The target was a domain from the alkaline proteinase inhibitor/Omp19 family of Alphaproteobacteria. The family takes its name partly from Omp19, an outer membrane lipoprotein of Brucella. The binder was a 94-residue minibinder of helices and strands. Every structure and every binding effect described here was computed, not measured.

Target sequence: MPVAEQEEFVMPSGNIGCIFTPAGGTATYQPEDGGPELSCDIIAPRYVRATLGRSGVAMINREVRDPSCCSAAPVLEYGATWSGGPFSCISERTGLSCRRDDGHAFVLSRGRISAD

Starting design: RSLLERYADAAAELVEEAGPESPNVLIEISGGRVRVTFFDARGEETPVLLDEESSPAELARVLRRAARAAGLSESEPEARRFFARLAREDARRR

A model of the two together, with the target as the first chain:
Amino acid sequence: MPVAEQEEFVMPSGNIGCIFTPAGGTATYQPEDGGPELSCDIIAPRYVRATLGRSGVAMINREVRDPSCCSAAPVLEYGATWSGGPFSCISERTGLSCRRDDGHAFVLSRGRISAD
Amino acid sequence: RSLLERYADAAAELVEEAGPESPNVLIEISGGRVRVTFFDARGEETPVLLDEESSPAELARVLRRAARAAGLSESEPEARRFFARLAREDARRR
Repeated sequence: MPVAEQEEFVMPSGNIGCIFTPAGGTATYQPEDGGPELSCDIIAPRYVRATLGRSGVAMINREVRDPSCCSAAPVLEYGATWSGGPFSCISERTGLSCRRDDGHAFVLSRGRISAD
Repeated sequence: RSLLERYADAAAELVEEAGPESPNVLIEISGGRVRVTFFDARGEETPVLLDEESSPAELARVLRRAARAAGLSESEPEARRFFARLAREDARRR
């Protein structure tokens, strides 16, 4: 039985980083809703975590207790896109925009954070 | 989308376009609410919470302050269009 693994990426400045967890989770991490899950952290100007889960609106956590961003991970260069499971993200100089197939989305940038 | 969310989103786009790497303001839009956080020179935060109970005048004041904090001059064409749009919506609500 194959072991699912998370996929990570960071934006070029190192201020935003993301972790994708496939449906069913991994040996070490199980999303509360069973996955799939895309979770992205932004460090400055204040630490925030945005999450898209299996369904529903994107969630914002302003009180992350164990900040972990941003490790050495593959860089999603400005202008590039990433996709995994039902999620996709666009990297731009202004920030990161991510969405799920059903249209729910979040934006992380130094001047703007939105989730719907 | 509500009037609050539309104007906050427009202000947030202006803040992003004006922005230095460390802007003096952060606009957060989620759950039908808007949080505007101002950062002073020492990095201290002053949050202002807006929701659908906020008056149009309060919304206009806070978002105008956010644009100024981001470095937008009211003489700049994009800022002038934004503030003109906000003033028109405020007048319609009266």

The site on the target combined strand residues (V48, I60, V107, R112, I113, S114 and A115) with loop residues (P45, R46, R62, T94, S109, R110 and G111). Two features stood out: four arginines, R46, R62, R110 and R112, and a strand running from R112 to A115 whose backbone was open to pairing.

The starting binder met this site with two elements. Its strand 1 paired backbone to backbone, I27 with G111 and I113, and I29 with I113 and A115, while L26 lay across P45, R46, G111, R112 and I113. Its helix 1 sat over R112, with D9 and E13 forming salt bridges to that arginine. E28 bridged to R62 and E45 to R46. This design was the first incumbent.

## Mutant 1: E28→A and S30→P

Two strand 1 mutations were combined, E28→A and S30→P. Predicted binding was greatly reduced, and the incumbent stayed. E28 had formed a salt bridge with the target's R62 and rested on I113; S30 had made only slight contact with I60 and A115. The mutant gave no reliable placement on the target, so no new contacts could be read. Alanine has no charge to offer R62, which may be part of the reason, but the two mutations were not separated.

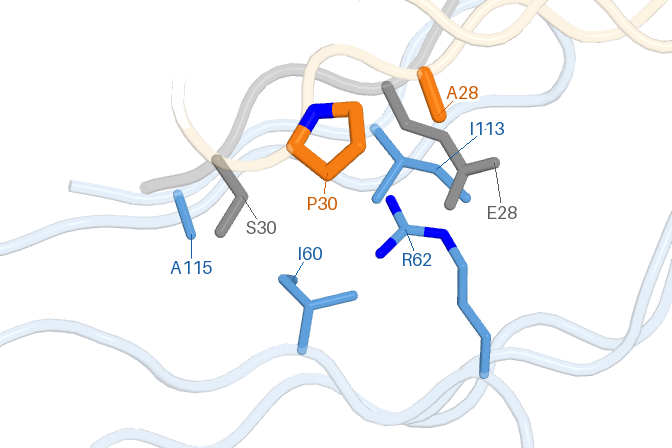
Close-up of E28→A and S30→P, with the old side chains in gray, the new ones in orange and the target's I60, R62, I113 and A115 in blue. In every panel, a dashed line is a polar contact in that particular model; only those that persist from model to model count as bonds in the text.

## Mutant 2: E13→R and S30→F

This mutant carried E13→R in helix 1 and S30→F in strand 1. Predicted binding was improved, and it became the incumbent. F30 now lay against the target's I60, where serine had offered little; an aromatic side chain on a hydrophobic one is a plausible source of gain. R13 is harder to explain: it gave up a salt bridge with R112 and sat beside it as a like charge, though still in contact. Nearby, the binder's E16 gained a salt bridge with R112 and contact with T94.

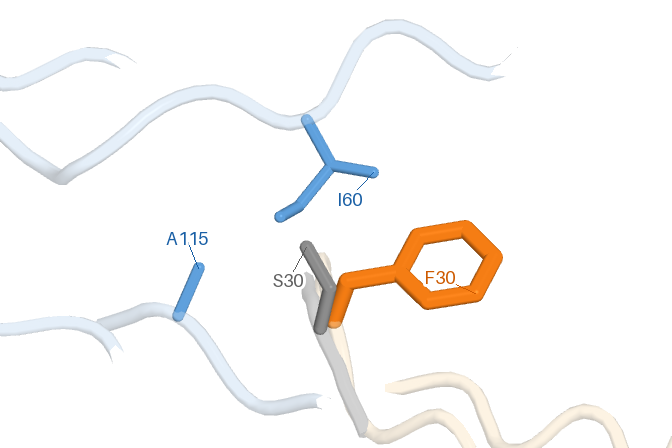
Close-up of S30→F, with the target's I60 and A115 drawn.

## Mutant 3: E28→R and E45→A

Here E28→R in strand 1 was joined by E45→A in strand 3. Predicted binding was greatly reduced, so the incumbent held. Both glutamates had been paired with target arginines, E28 with R62 and E45 with R46. The mutant had no dependable pose. Arginine at 28 would probably have repelled R62, while alanine at 45 had no charge for R46; the share of each is unknown.

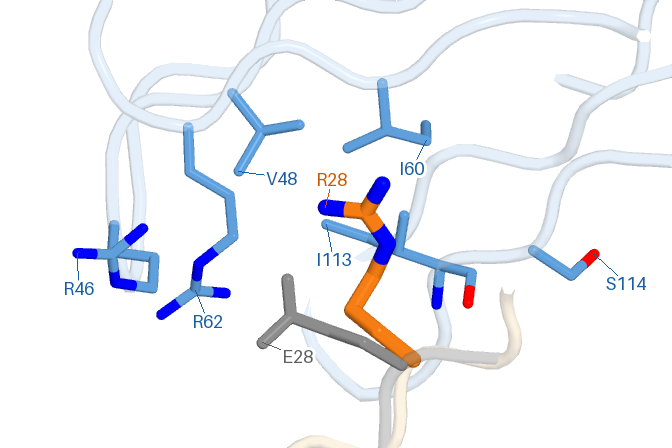
Close-up of E28→R laid onto the earlier design's pose, with the target's R46, V48, I60, R62, I113 and S114 drawn.

## Mutant 4: V15→S and E16→Q

Neighboring helix 1 residues changed together, V15→S and E16→Q. Predicted binding was essentially unchanged, and the incumbent was kept. V15 had rested on the target's G111, and E16 had bridged to R112 and hydrogen-bonded to S109. In the mutant the binder shifted. S15 took up a hydrogen bond to S109 and touched T94 and R112, while Q16 paired through its backbone with T94 and R110. D9 lost its salt bridge with R112, but A11 now touched that arginine and L14 touched G111. The new contacts may have offset the lost ones.

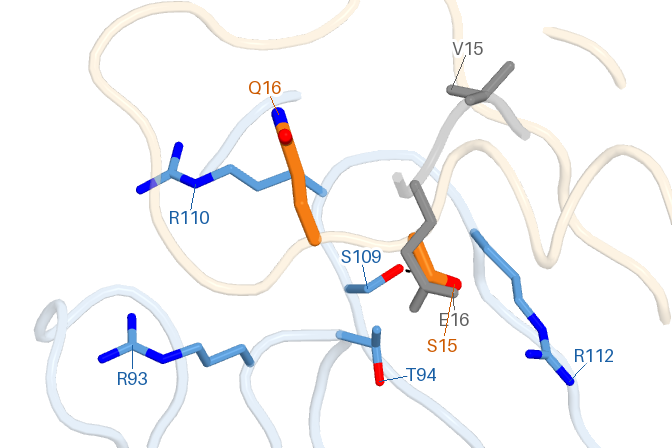
Close-up of V15→S and E16→Q, with the old binder laid onto the new pose and the target's R93, T94, S109, R110 and R112 drawn.

## Mutant 5: P20→S and D90→E

This mutant paired P20→S, in the loop after helix 1, with D90→E in helix 3. Predicted binding was improved, and the mutant became the incumbent. P20 had only grazed the target's R110, and S20 made no consistent contact. Residue 90 touched nothing on the target before or after. The contacts do not explain the gain, nor do they show which mutation brought it.

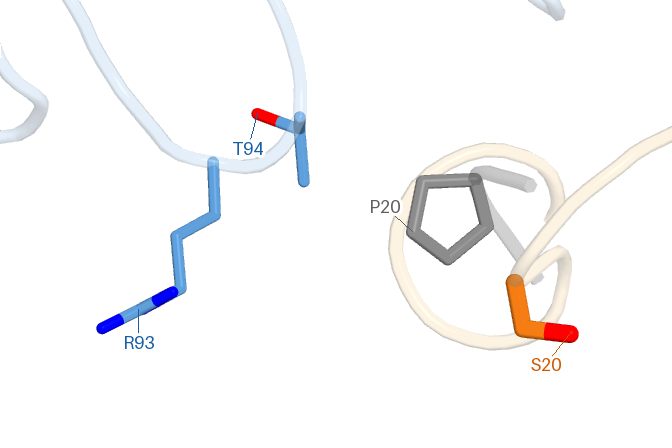
Close-up of P20→S, with the target's R93 and T94 drawn.

## Mutant 6: S22→D and F30→V

S22→D in the loop before strand 1 came with F30→V in the strand itself. Predicted binding was unchanged, and the incumbent remained. F30 had covered the target's I60 and A115; V30 kept I60 but lost A115. Valine is smaller yet still hydrophobic, which may be why so little was lost. Residue 22 had no target contact in either form.

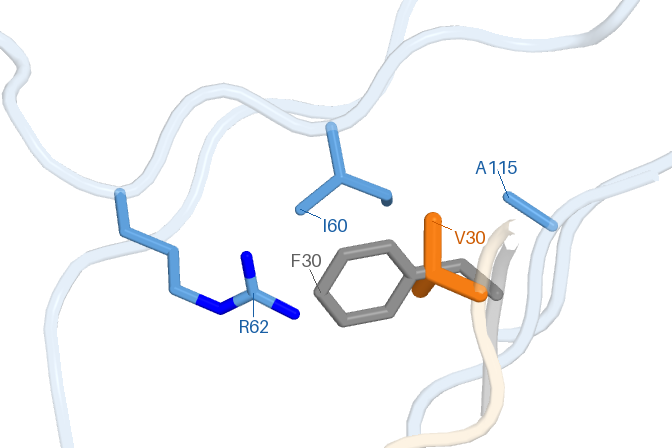
Close-up of F30→V, with the target's I60, R62 and A115 drawn.

## Mutant 7: D9→Y and E45→F

D9→Y in helix 1 was combined with E45→F in strand 3. Predicted binding was reduced, leaving the incumbent in place. Both acids had held salt bridges, D9 with the target's R112 and E45 with R46. Y9 still lay on R112 but carried no charge to pair with it, and F45 made no consistent contact. E28 gained a salt bridge with R46 and T37 a hydrogen bond to it, but these apparently did not make up for the two lost charges.

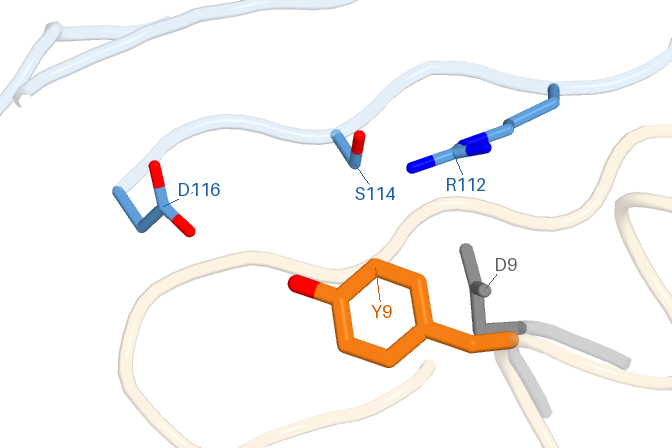
Close-up of D9→Y, with the target's R112, S114 and D116 drawn.

## Mutant 8: L49→E and F82→L

These mutations, L49→E in strand 3 and F82→L in helix 3, both lay away from the interface. Predicted binding was unchanged, and the incumbent stood. Neither residue touched the target before or after. The only differences were small ones elsewhere: E28 no longer rested on the target's I113, and R35 came near R46, a like charge.

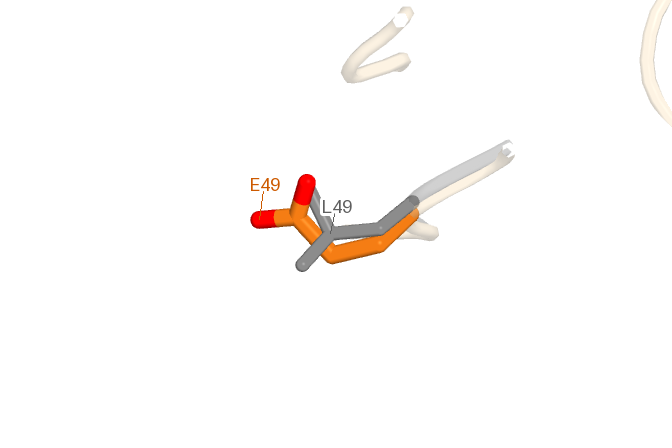
Close-up of L49→E, where no target residue is close enough to be drawn.

## Mutant 9: L26→G and E28→L

Two strand 1 side chains changed, L26→G and E28→L. Predicted binding was greatly reduced, and the incumbent was retained. L26 had spread over the target's P45, R46, G111, R112 and I113, and E28 had bridged to R62. No trustworthy pose emerged. Glycine removes the hydrophobic side chain altogether and leucine cannot pair with an arginine, so either change could have been costly.

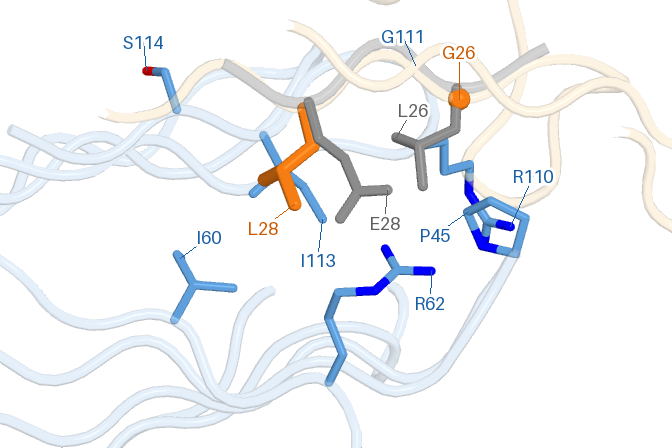
Close-up of L26→G and E28→L laid onto the earlier design's pose, with the target's P45, I60, R62, R110, G111, I113 and S114 drawn.

## Mutant 10: S22→D and A67→L

S22→D returned, this time with A67→L in helix 2. Predicted binding was improved, and this mutant became the incumbent. Neither position contacted the target in either form, and no other contact changed. The interface therefore offers no explanation, and the two mutations cannot be told apart.

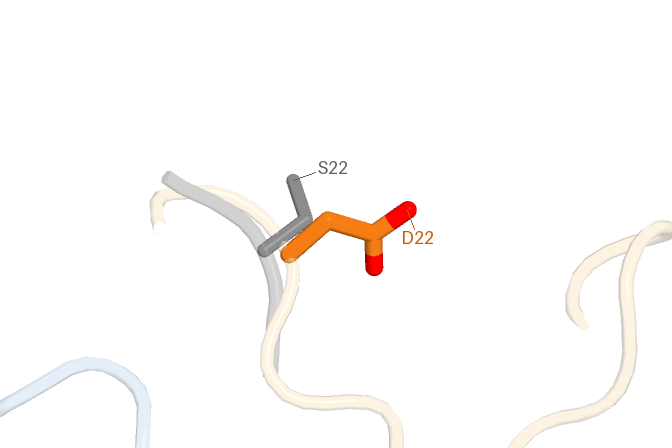
Close-up of S22→D, where no target residue is close enough to be drawn.

## Mutant 11: V25→G and E28→R

In strand 1, V25→G was joined by E28→R. Predicted binding was greatly reduced, and the incumbent stayed. V25 had only skimmed the target's R110 and G111, whereas E28 held its salt bridge with R62. The complex could not be placed with confidence. Putting a positive charge opposite R62 again is a likely contributor, though V25→G may have added to the damage.

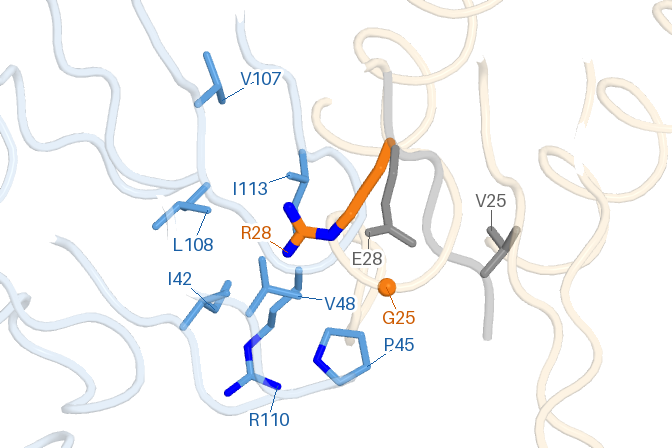
Close-up of V25→G and E28→R laid onto the earlier design's pose, with the target's I42, P45, V48, V107, L108, R110 and I113 drawn.

## Mutant 12: R13→E and I27→M

R13→E restored the original helix 1 residue, alongside I27→M in strand 1. Predicted binding was reduced, so the incumbent was kept. E13 recovered its salt bridge with the target's R112, and M27 preserved the backbone pairing with G111 and I113. V15, however, lost its contact with G111, and E16 its contact with S109. The result runs against simple charge matching at position 13, and the contacts give no clear reason for it.

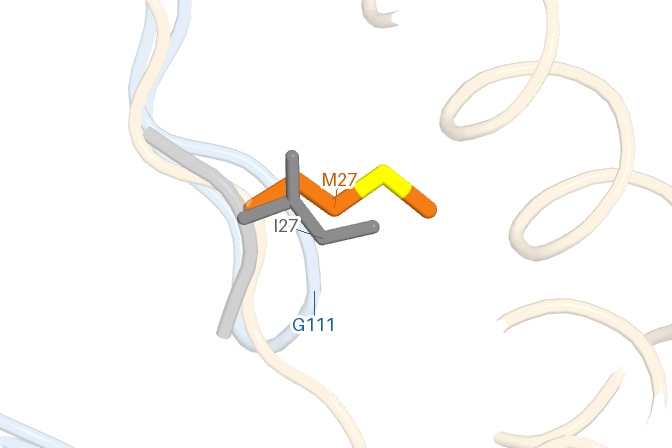
Close-up of I27→M, with the target's G111 drawn.

## Mutant 13: D9→N and L26→F

This mutant held D9→N in helix 1 and L26→F in strand 1. Predicted binding was greatly reduced, and the incumbent remained. D9 had bridged to the target's R112, and L26 had sat among P45, G111, R112 and I113. The pose was unreliable. Asparagine is neutral, and phenylalanine may be too large for leucine's place; either could have contributed.

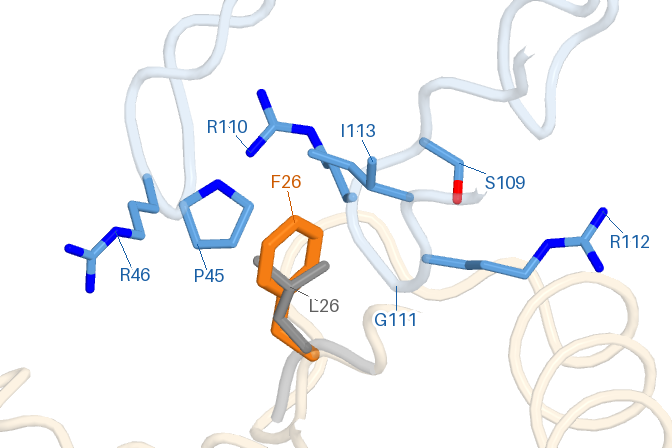
Close-up of L26→F, with the target's P45, R46, S109, R110, G111, R112 and I113 drawn.

## Mutant 14: E28→K and E45→Q

Both arginine-pairing glutamates of the strands were replaced, by E28→K and E45→Q. Predicted binding was greatly reduced, and the incumbent held. E28 had paired with the target's R62 and E45 with R46. Again there was no dependable pose. Lysine would set like charges together, and glutamine, though similar in size to glutamate, is uncharged, which suggests that charge mattered here.

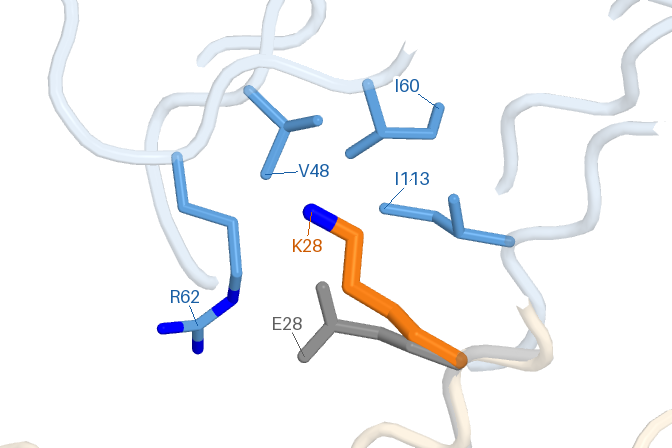
Close-up of E28→K laid onto the earlier design's pose, with the target's V48, I60, R62 and I113 drawn.

## Mutant 15: A12→Y and P23→I

A12→Y in helix 1 was paired with P23→I in the loop before strand 1. Predicted binding was greatly reduced, and the incumbent was unchanged. A12 had rested on the target's R112 and P23 on R110. No reliable placement resulted. Tyrosine is far bulkier than alanine and may not have fitted between helix and target, but the part played by P23→I is unknown.

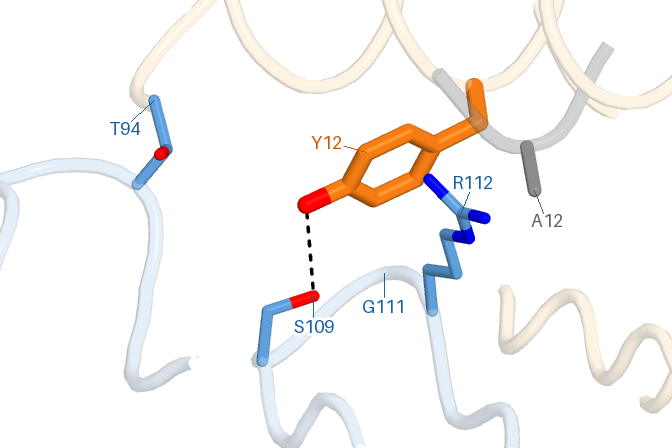
Close-up of A12→Y, with the target's T94, S109, G111 and R112 drawn.

## Mutant 16: F39→R and E45→P

F39→R in strand 2 came with E45→P in strand 3. Predicted binding was greatly reduced, and the incumbent stayed. This time the pose could be read. R39 still lay against the target's P45 and added a hydrogen bond to its backbone, but P45 of the binder had lost the salt bridge with the target's R46. F30 also let go of A115. The missing negative charge opposite R46 is a reasonable partial explanation.

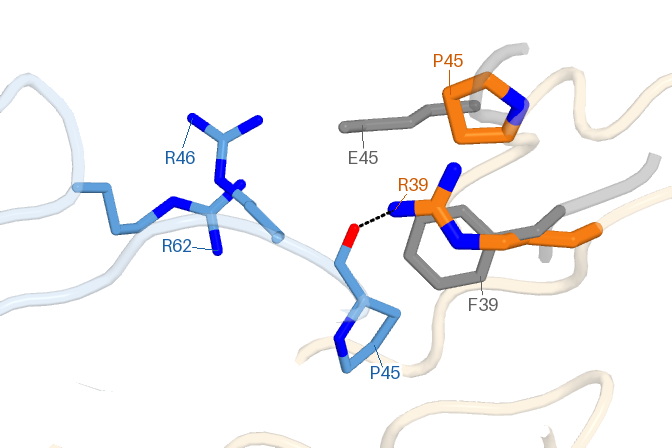
Close-up of F39→R and E45→P, with the target's P45, R46 and R62 drawn.

## Mutant 17: V25→I and E45→D

V25→I in strand 1 was combined with E45→D in strand 3. Predicted binding was reduced, and the incumbent was kept. I25 grazed the target's R110 and G111 much as valine had. D45 kept the negative charge but lost the salt bridge with R46, perhaps because aspartate is shorter. E28 gained a bridge to R46, while V15 and E16 lost their contacts with G111 and S109.

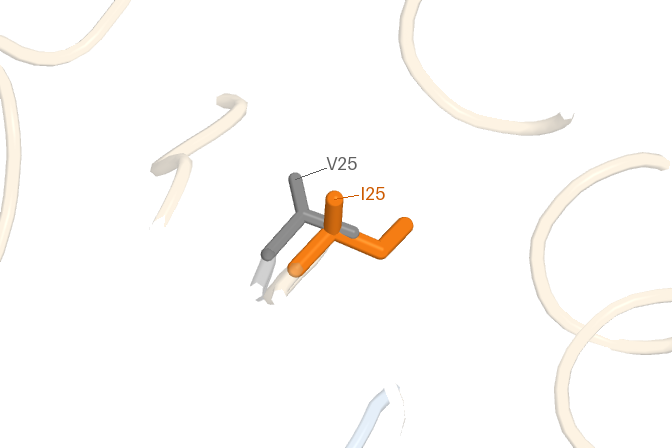
Close-up of V25→I, where no target residue is close enough to be drawn.

## Mutant 18: S20→N and R35→S

S20→N in the loop was joined by R35→S in strand 2. Predicted binding was reduced, and the incumbent stood. R35 had lain along the target's R62 despite the like charge; S35 barely reached it. New salt bridges, R1 with D116 and E28 with R46, did not rescue the mutant. The larger side chain's contact may have outweighed its unfavorable charge, though S20→N also cost a slight contact with R110.

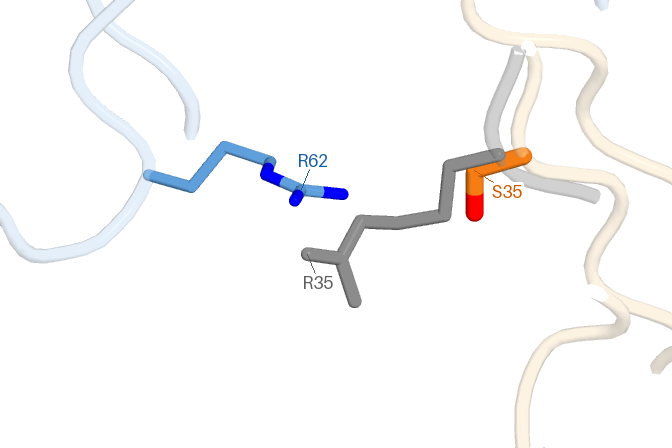
Close-up of R35→S, with the target's R62 drawn.

## Mutant 19: A12→Y and E28→D

A12→Y appeared again, now with E28→D in strand 1. Predicted binding was greatly reduced, and the incumbent remained. A12 had rested on the target's R112, and E28 had bridged to R62. The pose was not reliable. Aspartate keeps the charge, so charge loss cannot be the reason; its shorter reach or the bulk of Y12 may be.

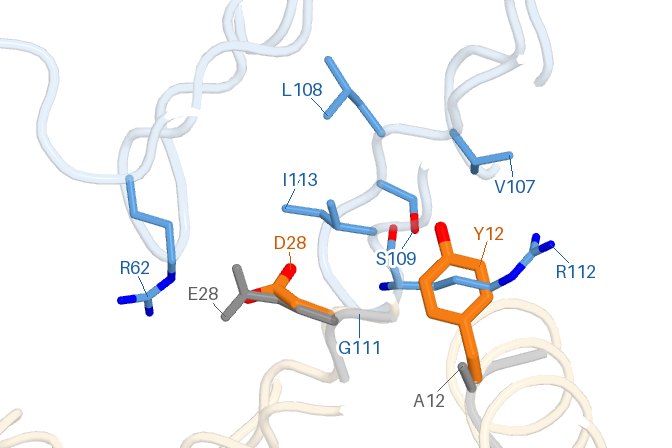
Close-up of A12→Y and E28→D laid onto the earlier design's pose, with the target's R62, V107, L108, S109, G111, R112 and I113 drawn.

## The best design

Mutant 10 was the best overall, with predicted binding greatly improved over the starting design. It carried E13→R, P20→S, S22→D, S30→F, A67→L and D90→E.

Final sequence: RSLLERYADAAARLVEEAGSEDPNVLIEIFGGRVRVTFFDARGEETPVLLDEESSPAELARVLRRALRAAGLSESEPEARRFFARLAREEARRR

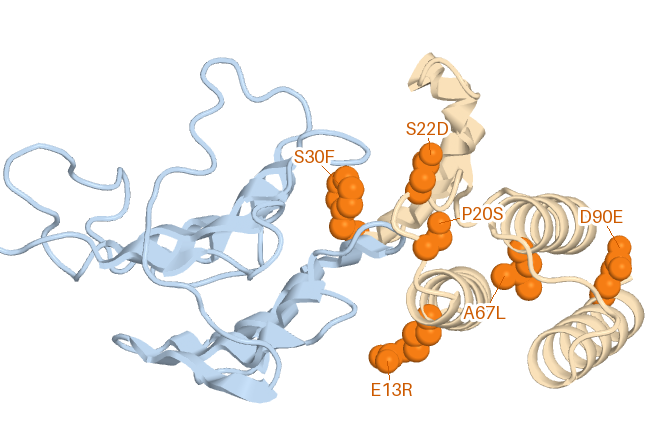
The whole final complex, with the target in pale blue, the binder in pale orange and the side chains that differ from the start as orange spheres.

## What this target wants from a binder

The predictions favored a strand that pairs with the target's G111 to A115 edge, flanked by acids that answer its arginines. Position 28 wanted glutamate, opposite R62: alanine, leucine, lysine, arginine and even aspartate all came with greatly reduced predicted binding. Position 45 also favored glutamate, opposite R46, since all five replacements accompanied a loss. Aspartate at position 9, facing R112, looked worth keeping. Each of these changes had a partner, so the evidence is consistent rather than isolated.

Position 26 favored leucine over glycine or phenylalanine, and position 12 a small residue, as tyrosine failed in both of its pairings. Position 30 suited a hydrophobic side chain over I60, with phenylalanine and valine performing alike. At position 35, arginine's contact with R62 seemed worth its like charge.

Positions 15 and 16 tolerated polar replacements, but only with a shifted pose. Arginine at 13 belonged to the better design in both comparisons, without a clear reason in the contacts. The gains that came with changes at 20, 22, 67 and 90 were likewise unexplained, and so offer no rule about interface chemistry. What to avoid is clearer: positive or neutral side chains opposite R62 and R46, and bulk where helix 1 lies close to R112.